# Side-chain changes in a minibinder against bacterial ribonuclease H

A tryptophan on a helix of bacterial ribonuclease H, an enzyme that cleaves the RNA of RNA–DNA hybrids, marked one end of the site for a 63-residue minibinder. All structures and binding effects described here were computed, and none was measured in a laboratory.

Target sequence: MRKPVVEAYTDGACSGNPGPGGWGVLLRMGKHEKELKGGEAATTNQQMELQAAVEALKALTKPCRITIHSDSKYVVQGMNEWIHNWKKKGWKTAGKKPVSNLERWQELDTLAAKHEVTWQWVKGHSGHPENERADELARQGIPVG

Starting binder sequence: LSAKELFRLVFGPDFQEEKRYPYTSEADMPPAELARYRRRRAQKERDDRRAIRYALGGDPAQQ

Predicted starting complex, target first:
Amino acid sequence: MRKPVVEAYTDGACSGNPGPGGWGVLLRMGKHEKELKGGEAATTNQQMELQAAVEALKALTKPCRITIHSDSKYVVQGMNEWIHNWKKKGWKTAGKKPVSNLERWQELDTLAAKHEVTWQWVKGHSGHPENERADELARQGIPVG
Amino acid sequence: LSAKELFRLVFGPDFQEEKRYPYTSEADMPPAELARYRRRRAQKERDDRRAIRYALGGDPAQQ
Repeated sequence: MRKPVVEAYTDGACSGNPGPGGWGVLLRMGKHEKELKGGEAATTNQQMELQAAVEALKALTKPCRITIHSDSKYVVQGMNEWIHNWKKKGWKTAGKKPVSNLERWQELDTLAAKHEVTWQWVKGHSGHPENERADELARQGIPVG
Repeated sequence: LSAKELFRLVFGPDFQEEKRYPYTSEADMPPAELARYRRRRAQKERDDRRAIRYALGGDPAQQ
């Protein structure tokens, strides 16, 4: 069976560091879309960028070929470049410190392994409507307190 | 399977909406809103660069 082909546009937002934050996801298959959002009371920009990617993959009920678009080089470089070595070296950085956001990275890695994932970096502020919608969803997800 | 049926199979329940993205370009944002948007994105970019340096084992750029 051919894997379904999905586009995901993800973004995170945070009012502080740490502070209230939100994540947003726009999922697209052909002309059909699904929007997701959520938030956490005490989090960071990087945690919300990671969480958006996690939630995009959690939304898939079957193995897919998915492109995840993110304006976070941290997420994209982490999954494309660093993850392999982190797993081999017990989740430590080159400076022998524990990888920041370890649990979110581990969850993302586990979820990504179920699919054929392409990580695509998108330059922020470049007029990409889908990523701007994901940003709006992320902002909507920030808990109001 | 139709496209709608495939969508439902992958994403679950049969409620979905094709939604026109309501995005307004930066050129259409009021000046104060655009300024806040740009500041927030710049701060996120700075936080991202800091996180990358830490992931690569660098710490001197941290405060």

At the start, the binder's first helix rested on the target's Leu27, Met29 and Leu60, and a long binder loop ran past target residues 31 to 35. The second helix placed Lys44 among the target's acidic Asp11, Glu49 and Asp71, then continued to its Tyr74, Trp82 and Trp86. Each candidate carried one change in the binder and was compared with the baseline, the best design up to that point.

## 1. Lys19 to Arg

Changing Lys19 to Arg left predicted affinity about the same. In the binder's loop, lysine had formed a salt bridge with the target's Glu35 while lying near its like-charged Arg133. Arginine lay against Glu33 instead, so the lost attraction and repulsion may have cancelled. The baseline stayed.

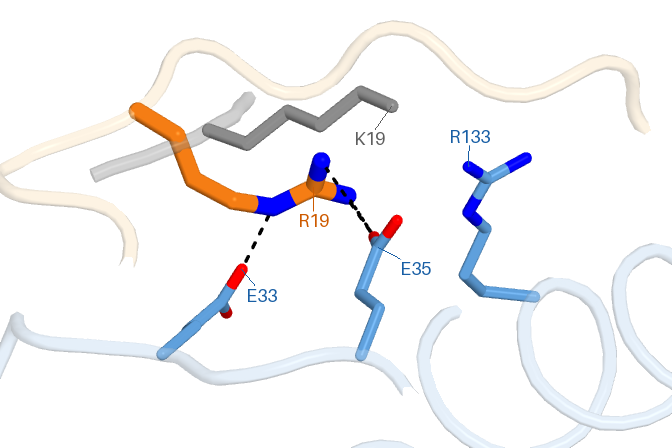
Binder Lys19 to Arg, with the old side chain gray, the new one orange, and target residues Glu33, Glu35 and Arg133 blue. In every panel, a dashed line is a polar contact in that particular model; the text follows the consensus of the predictions, so the two can differ.

## 2. Glu18 to Asn

With Glu18 changed to Asn, the modelled interaction was essentially unchanged. Glutamate had touched the target's Lys31 and His32, whereas the shorter, neutral asparagine touched only Lys31. The neighboring binder Lys19 also lost its salt bridge, at no evident cost. The change was not kept.

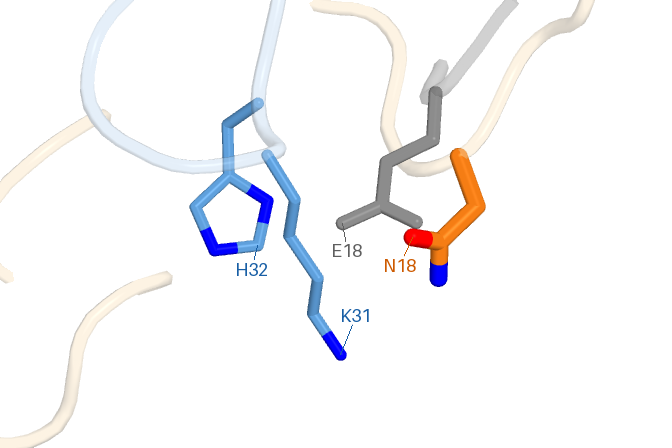
Binder Glu18 to Asn, shown with target Lys31 and His32.

## 3. Glu17 to His

Glu17 to His had no clear predicted effect. This loop glutamate had only grazed the target's Glu33, and histidine settled against Glu35. The binder's Arg20 gained a salt bridge to Glu33 but approached the target's Arg28, while binder Lys19 let go of Glu35. The loop seemed merely to exchange partners, and the baseline stood.

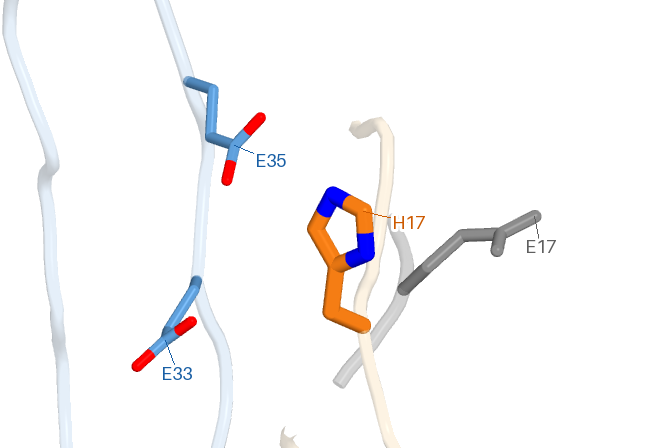
Binder Glu17 to His beside target Glu33 and Glu35.

## 4. Glu18 to Gln

Predicted affinity held level when Glu18 became Gln. The neutral amide gave up the target's His32, lay against Arg28, Lys31 and Glu33, and made a main-chain hydrogen bond with Lys31. Binder Gln16 paired its backbone with Glu33 too. These additions brought no clear benefit, and the candidate was set aside.

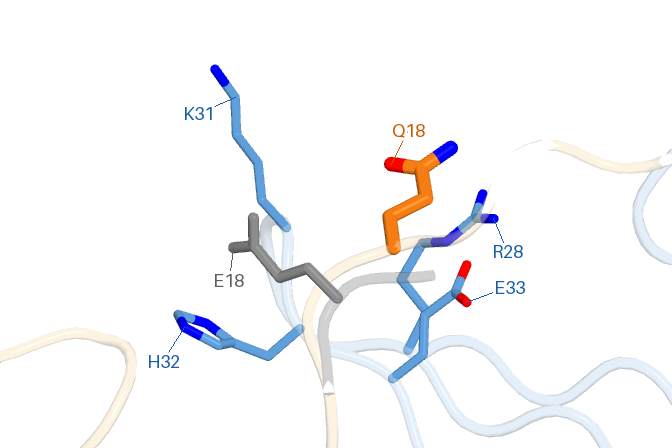
Binder Glu18 to Gln with target Arg28, Lys31, His32 and Glu33.

## 5. Gln16 to Leu

Replacing Gln16 with Leu made little difference to predicted binding. Glutamine had brushed the target's Glu33, and leucine made similarly faint contact with His32 and Glu33. This polar stretch apparently offered little for a hydrophobic side chain to cover. Gln16 was retained.

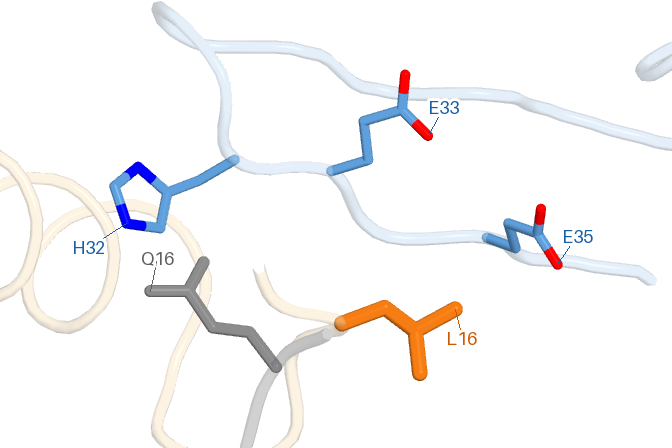
Binder Gln16 to Leu near target His32, Glu33 and Glu35.

## 6. Leu6 to Ile

Leu6 to Ile neither strengthened nor weakened the modelled interaction appreciably. Both isomers packed from the first helix onto the target's Met29, and isoleucine also reached Pro4. Either nonpolar shape seemed adequate here, and the baseline kept leucine.

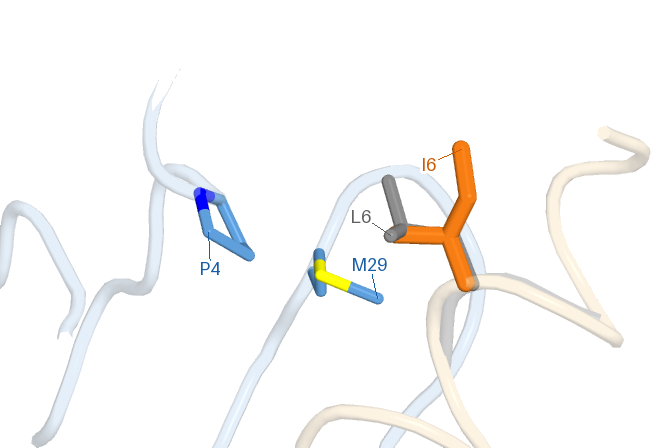
Binder Leu6 to Ile with target Pro4 and Met29.

## 7. Asp48 to Gln

Changing Asp48 to Gln was predicted to strengthen binding. From the second helix, aspartate had hydrogen-bonded to the target's Gln46 and Ser72 and to the backbone of Lys73 and Tyr74. Glutamine kept only the bond to Lys73 and packed against that residue. In the loop, binder Gln16 paired with the target's Glu33 and Lys19 left Glu35.

Fewer hydrogen bonds would not explain a gain. One possibility was that a neutral amide cost less to bury than a carboxylate, especially near the target's acidic cluster. Gln48 entered the baseline.

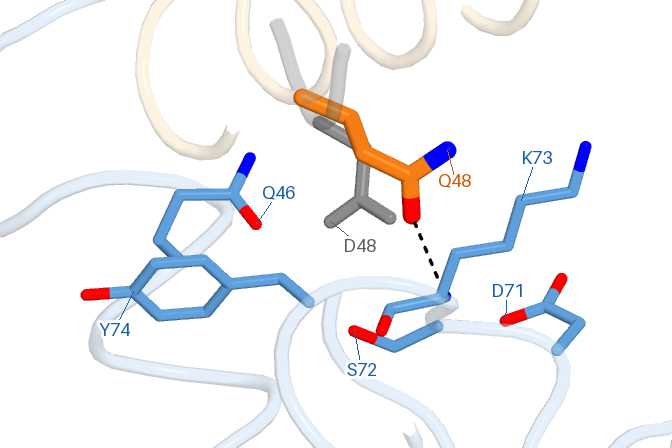
Binder Asp48 to Gln with target Gln46, Asp71, Ser72, Lys73 and Tyr74.

## 8. Lys19 to Arg

On the updated baseline, Lys19 to Arg gave about the same predicted affinity. Lysine had by now been only skimming the target's Arg28 and Glu33. Arginine restored the salt bridge with Glu35, but also the approach to Arg133, so attraction again came paired with repulsion. Lysine stayed.

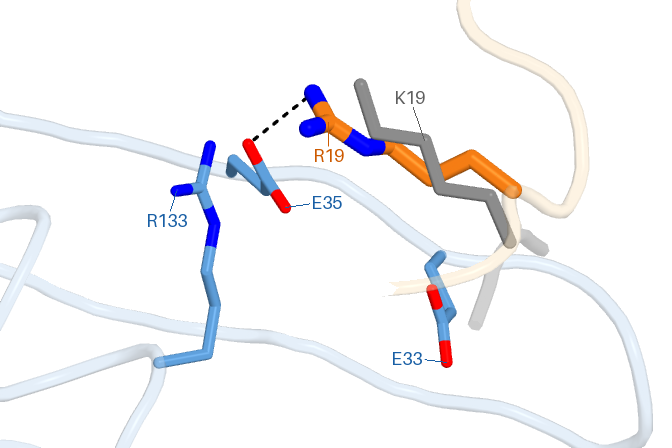
Binder Lys19 to Arg with target Glu33, Glu35 and Arg133, the old binder laid onto the new pose.

## 9. Ala55 to Val

The predicted effect of Ala55 to Val was neutral. Near the end of the second helix, alanine had rested on the target's Trp82, and the larger valine reached Trp86 as well. However, binder Tyr54 lost the target's Ser100 and binder Leu56 lost Trp82, perhaps offsetting the added packing. The change was dropped.

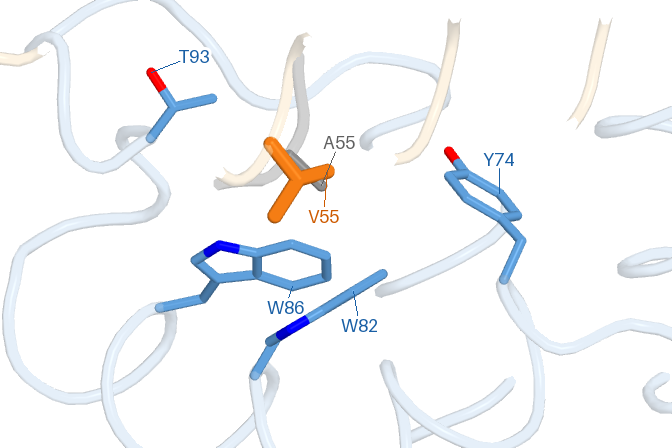
Binder Ala55 to Val with target Tyr74, Trp82, Trp86 and Thr93.

## 10. Gln63 to His

Swapping Gln63 for His left the modelled interaction much as it was. Neither side chain made lasting contact with the target from this last position of the binder, which probably explained the indifference. The baseline was unchanged.

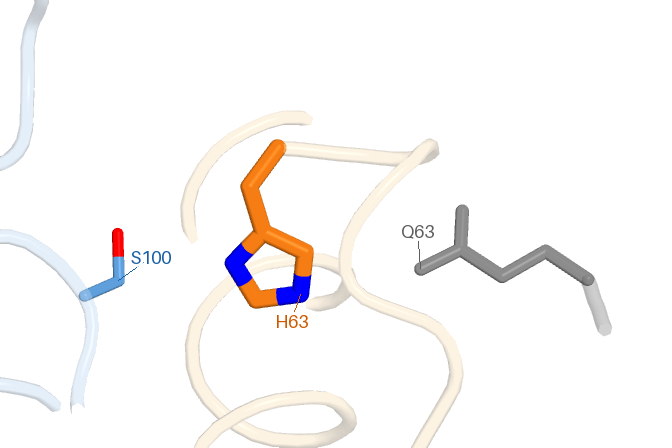
Binder Gln63 to His with target Ser100, the old binder laid onto the new pose.

## 11. Phe11 to Leu

Predicted affinity was higher after Phe11 was changed to Leu. At the end of the first helix, phenylalanine had packed against the target's Val6, Leu27, Met29 and Leu60. Leucine kept Leu27 and Leu60, traded the others for Ala59, and preserved the backbone hydrogen bond to Lys34. The smaller aliphatic group may have fitted this hydrophobic patch more comfortably than a rigid ring. Leu11 joined Gln48 in the baseline.

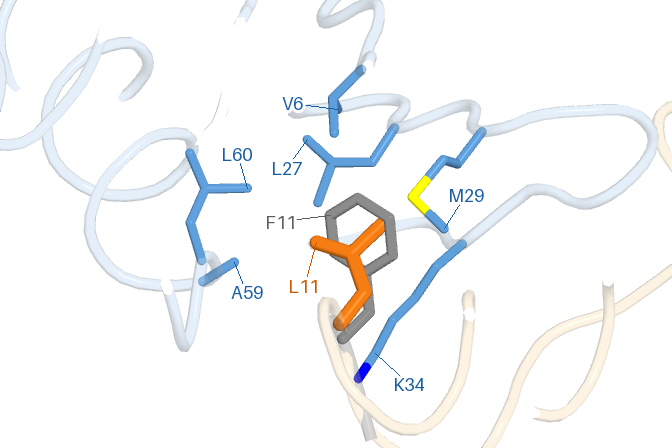
Binder Phe11 to Leu with target Val6, Leu27, Met29, Lys34, Ala59 and Leu60.

## 12. Leu56 to Phe

The modelled interaction got weaker when Leu56 became Phe. Both side chains lay on the target's Trp82, so the ring found no new partner. Meanwhile, binder Tyr54 lost its contact with the target's Thr93 and its hydrogen bond to the Pro98 backbone. The extra bulk may have shifted the end of the helix. Leucine was retained.

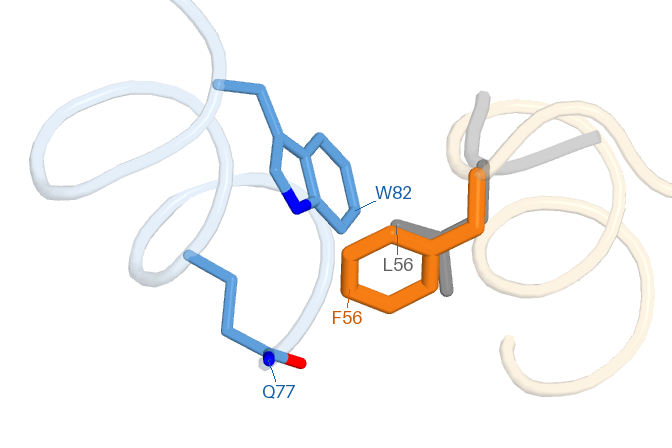
Binder Leu56 to Phe beside target Gln77 and Trp82.

## 13. Lys19 to Tyr

Lys19 to Tyr was predicted to weaken binding. In the current baseline, the lysine's backbone had hydrogen-bonded to the target's Arg28 and Glu33. Tyrosine packed against both and bonded to Arg28, but binder Gln16 lost a hydrogen bond and packing with Glu33, and binder Glu18 lost a salt bridge with Arg28. Since arginine had been tolerated, the loop may have needed a flexible or positive side chain here. The baseline held.

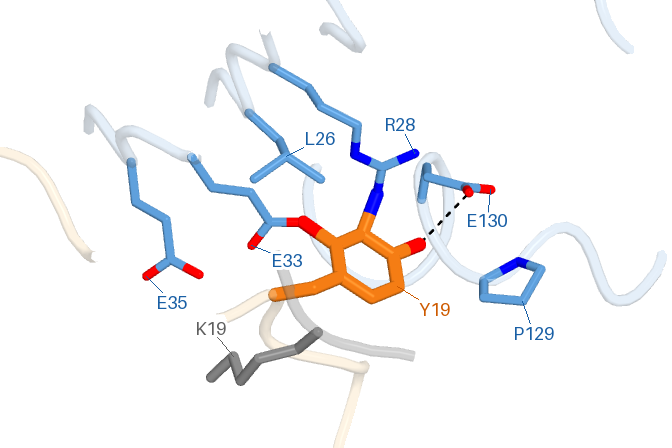
Binder Lys19 to Tyr with target Leu26, Arg28, Glu33, Glu35, Pro129 and Glu130.

## 14. Leu11 to Lys

Predicted affinity was far lower with Leu11 changed to Lys. Packing against the target's Leu27, Ala59 and Leu60 vanished, leaving only a glancing contact with Lys34. Binder Val10 also lost the target's Pro4 and its main-chain pairing with Thr61. A patch that had accepted phenylalanine and leucine probably could not bury a charge, and the first helix appeared to slip. The candidate was discarded.

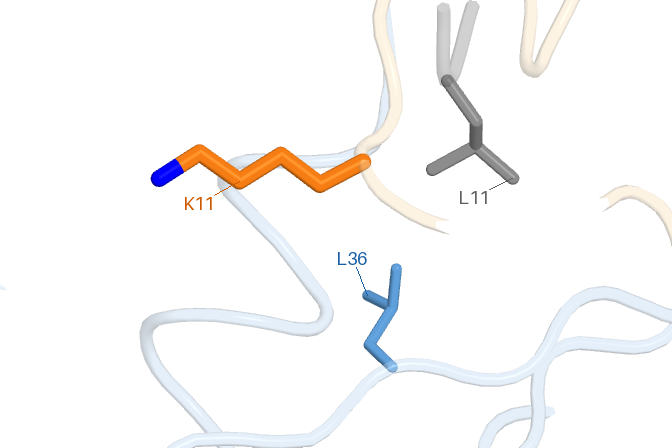
Binder Leu11 to Lys with target Leu36, the old binder laid onto the new pose.

## 15. Glu26 to His

For Glu26 to His, the predicted effect was negative. The loop glutamate had made no stable contact with the target, whereas histidine met its His125. Farther back, binder Gln16 lost contacts with the target's Glu33, and binder Lys19 lost its bond to Arg28. The new contact may have pulled the loop from a better position. Glu26 stayed.

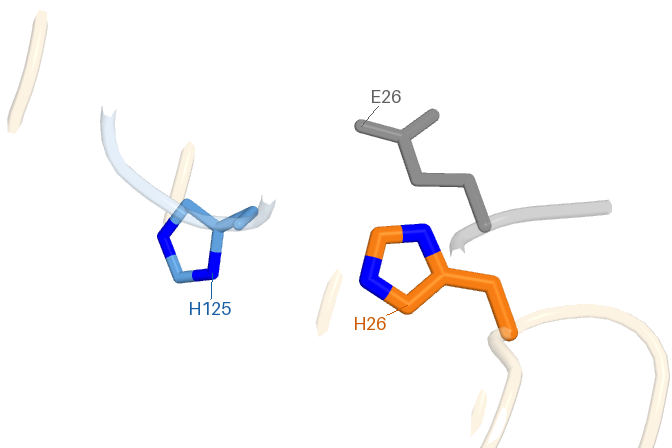
Binder Glu26 to His next to target His125.

## 16. Ala51 to Ile

Changing Ala51 to Ile made the modelled interaction much weaker. Alanine had sat on the second helix against the target's Gln46 and Tyr74. Isoleucine kept both and added Ser100, while binder Tyr54 lost the target's Thr93 and binder Lys19 its bond to Arg28. These shifts hardly explained so large a drop, though a branched side chain might have crowded a space suited to a methyl group. Alanine was kept.

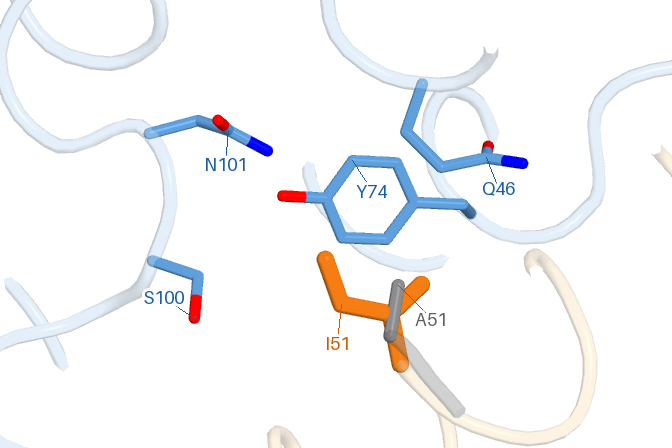
Binder Ala51 to Ile with target Gln46, Tyr74, Ser100 and Asn101.

## 17. Val10 to Ala

Val10 to Ala lowered predicted affinity. Valine, in the first helix, had packed against the target's Pro4, Met29 and Lys62. Alanine preserved the backbone hydrogen bonds to Thr61 but reached only Pro4, and binder Leu9 also lost Lys62. This suggested that the backbone bonds needed support from nonpolar side-chain packing. The baseline kept valine.

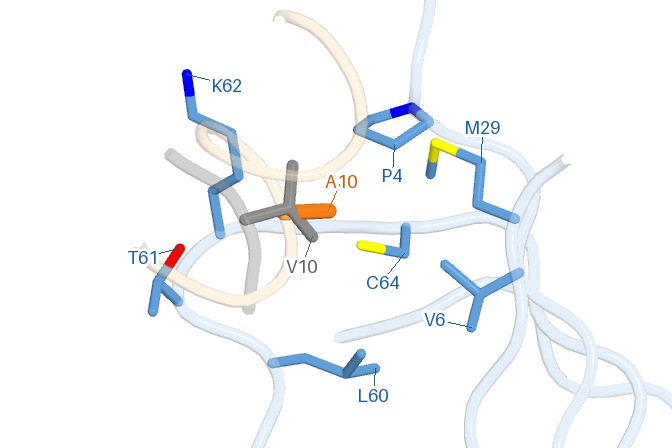
Binder Val10 to Ala with target Pro4, Val6, Met29, Leu60, Thr61, Lys62 and Cys64.

## 18. Glu18 to Asn

On this baseline, Glu18 to Asn was predicted to strengthen binding. Glutamate had formed a salt bridge with the target's Arg28, along with packing and a main-chain bond to Lys31. Asparagine kept the Lys31 contacts and replaced the salt bridge with a hydrogen bond. It also packed against Arg28 and His32 and bonded to the backbone of Gly30 and His32.

The same change had been neutral in candidate 2, as had glutamine in candidate 4. The short amide therefore seemed useful only once the loop lay differently, with Gln48 and Leu11 present. Asn18 was carried forward.

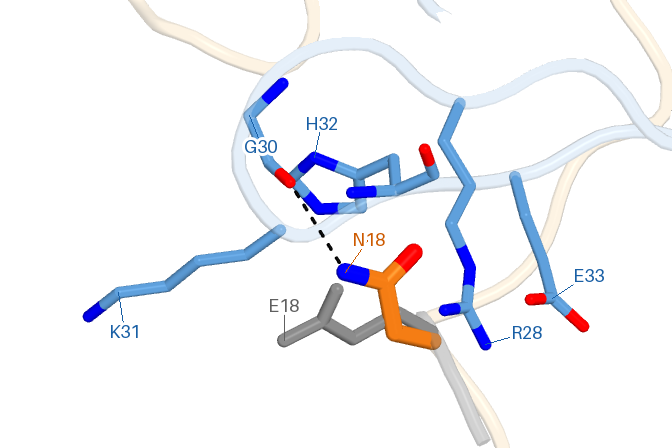
Binder Glu18 to Asn with target Arg28, Gly30, Lys31, His32 and Glu33.

## The final design

The best design combined Asp48 to Gln, Phe11 to Leu and Glu18 to Asn. Its predicted affinity was far higher than that of the starting binder, and its interface was modelled with confidence.

Final binder sequence: LSAKELFRLVLGPDFQENKRYPYTSEADMPPAELARYRRRRAQKERDQRRAIRYALGGDPAQQ

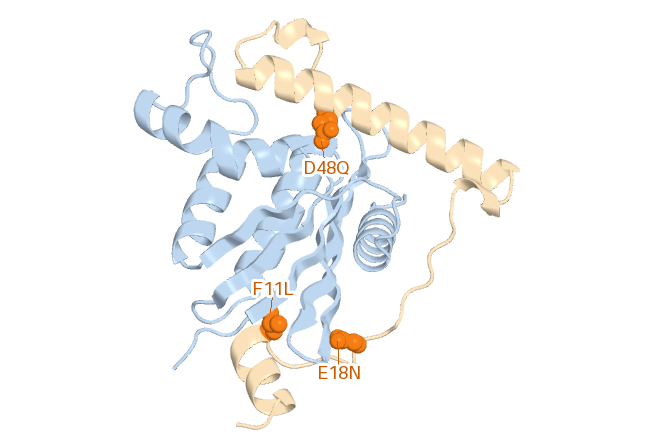
The final complex, with the target pale blue, the binder pale orange, and the side chains that differ from the start as orange spheres.

## What the predictions favored

On the binder's first helix, the predictions favored nonpolar side chains of moderate size. Leucine at 11 suited the target's Leu27, Ala59 and Leu60 better than phenylalanine, and lysine there was strongly disfavored. Position 10 did better with valine than alanine against the target's Pro4 and Met29, while position 6 accepted leucine or isoleucine.

In the loop, they favored polar residues able to hydrogen-bond along target residues 28 to 33, notably Asn18 in the final setting. Binder position 19 tolerated lysine or arginine. Tyrosine there and histidine at 26 were disfavored, and both came with lost contacts elsewhere in the loop.

On the second helix, they favored neutral glutamine over aspartate at 48, beside the target's Lys73. They also preferred small alanine at 51 against the target's Gln46 and Tyr74, and leucine at 56 against its Trp82. Binder Lys44 remained paired with the acidic cluster, and Ile52 with the target's Tyr74 and Trp82, though neither was varied. Overall, the predictions favored close fit over added contacts, and argued against a charge at 11 or extra bulk at 51 and 56.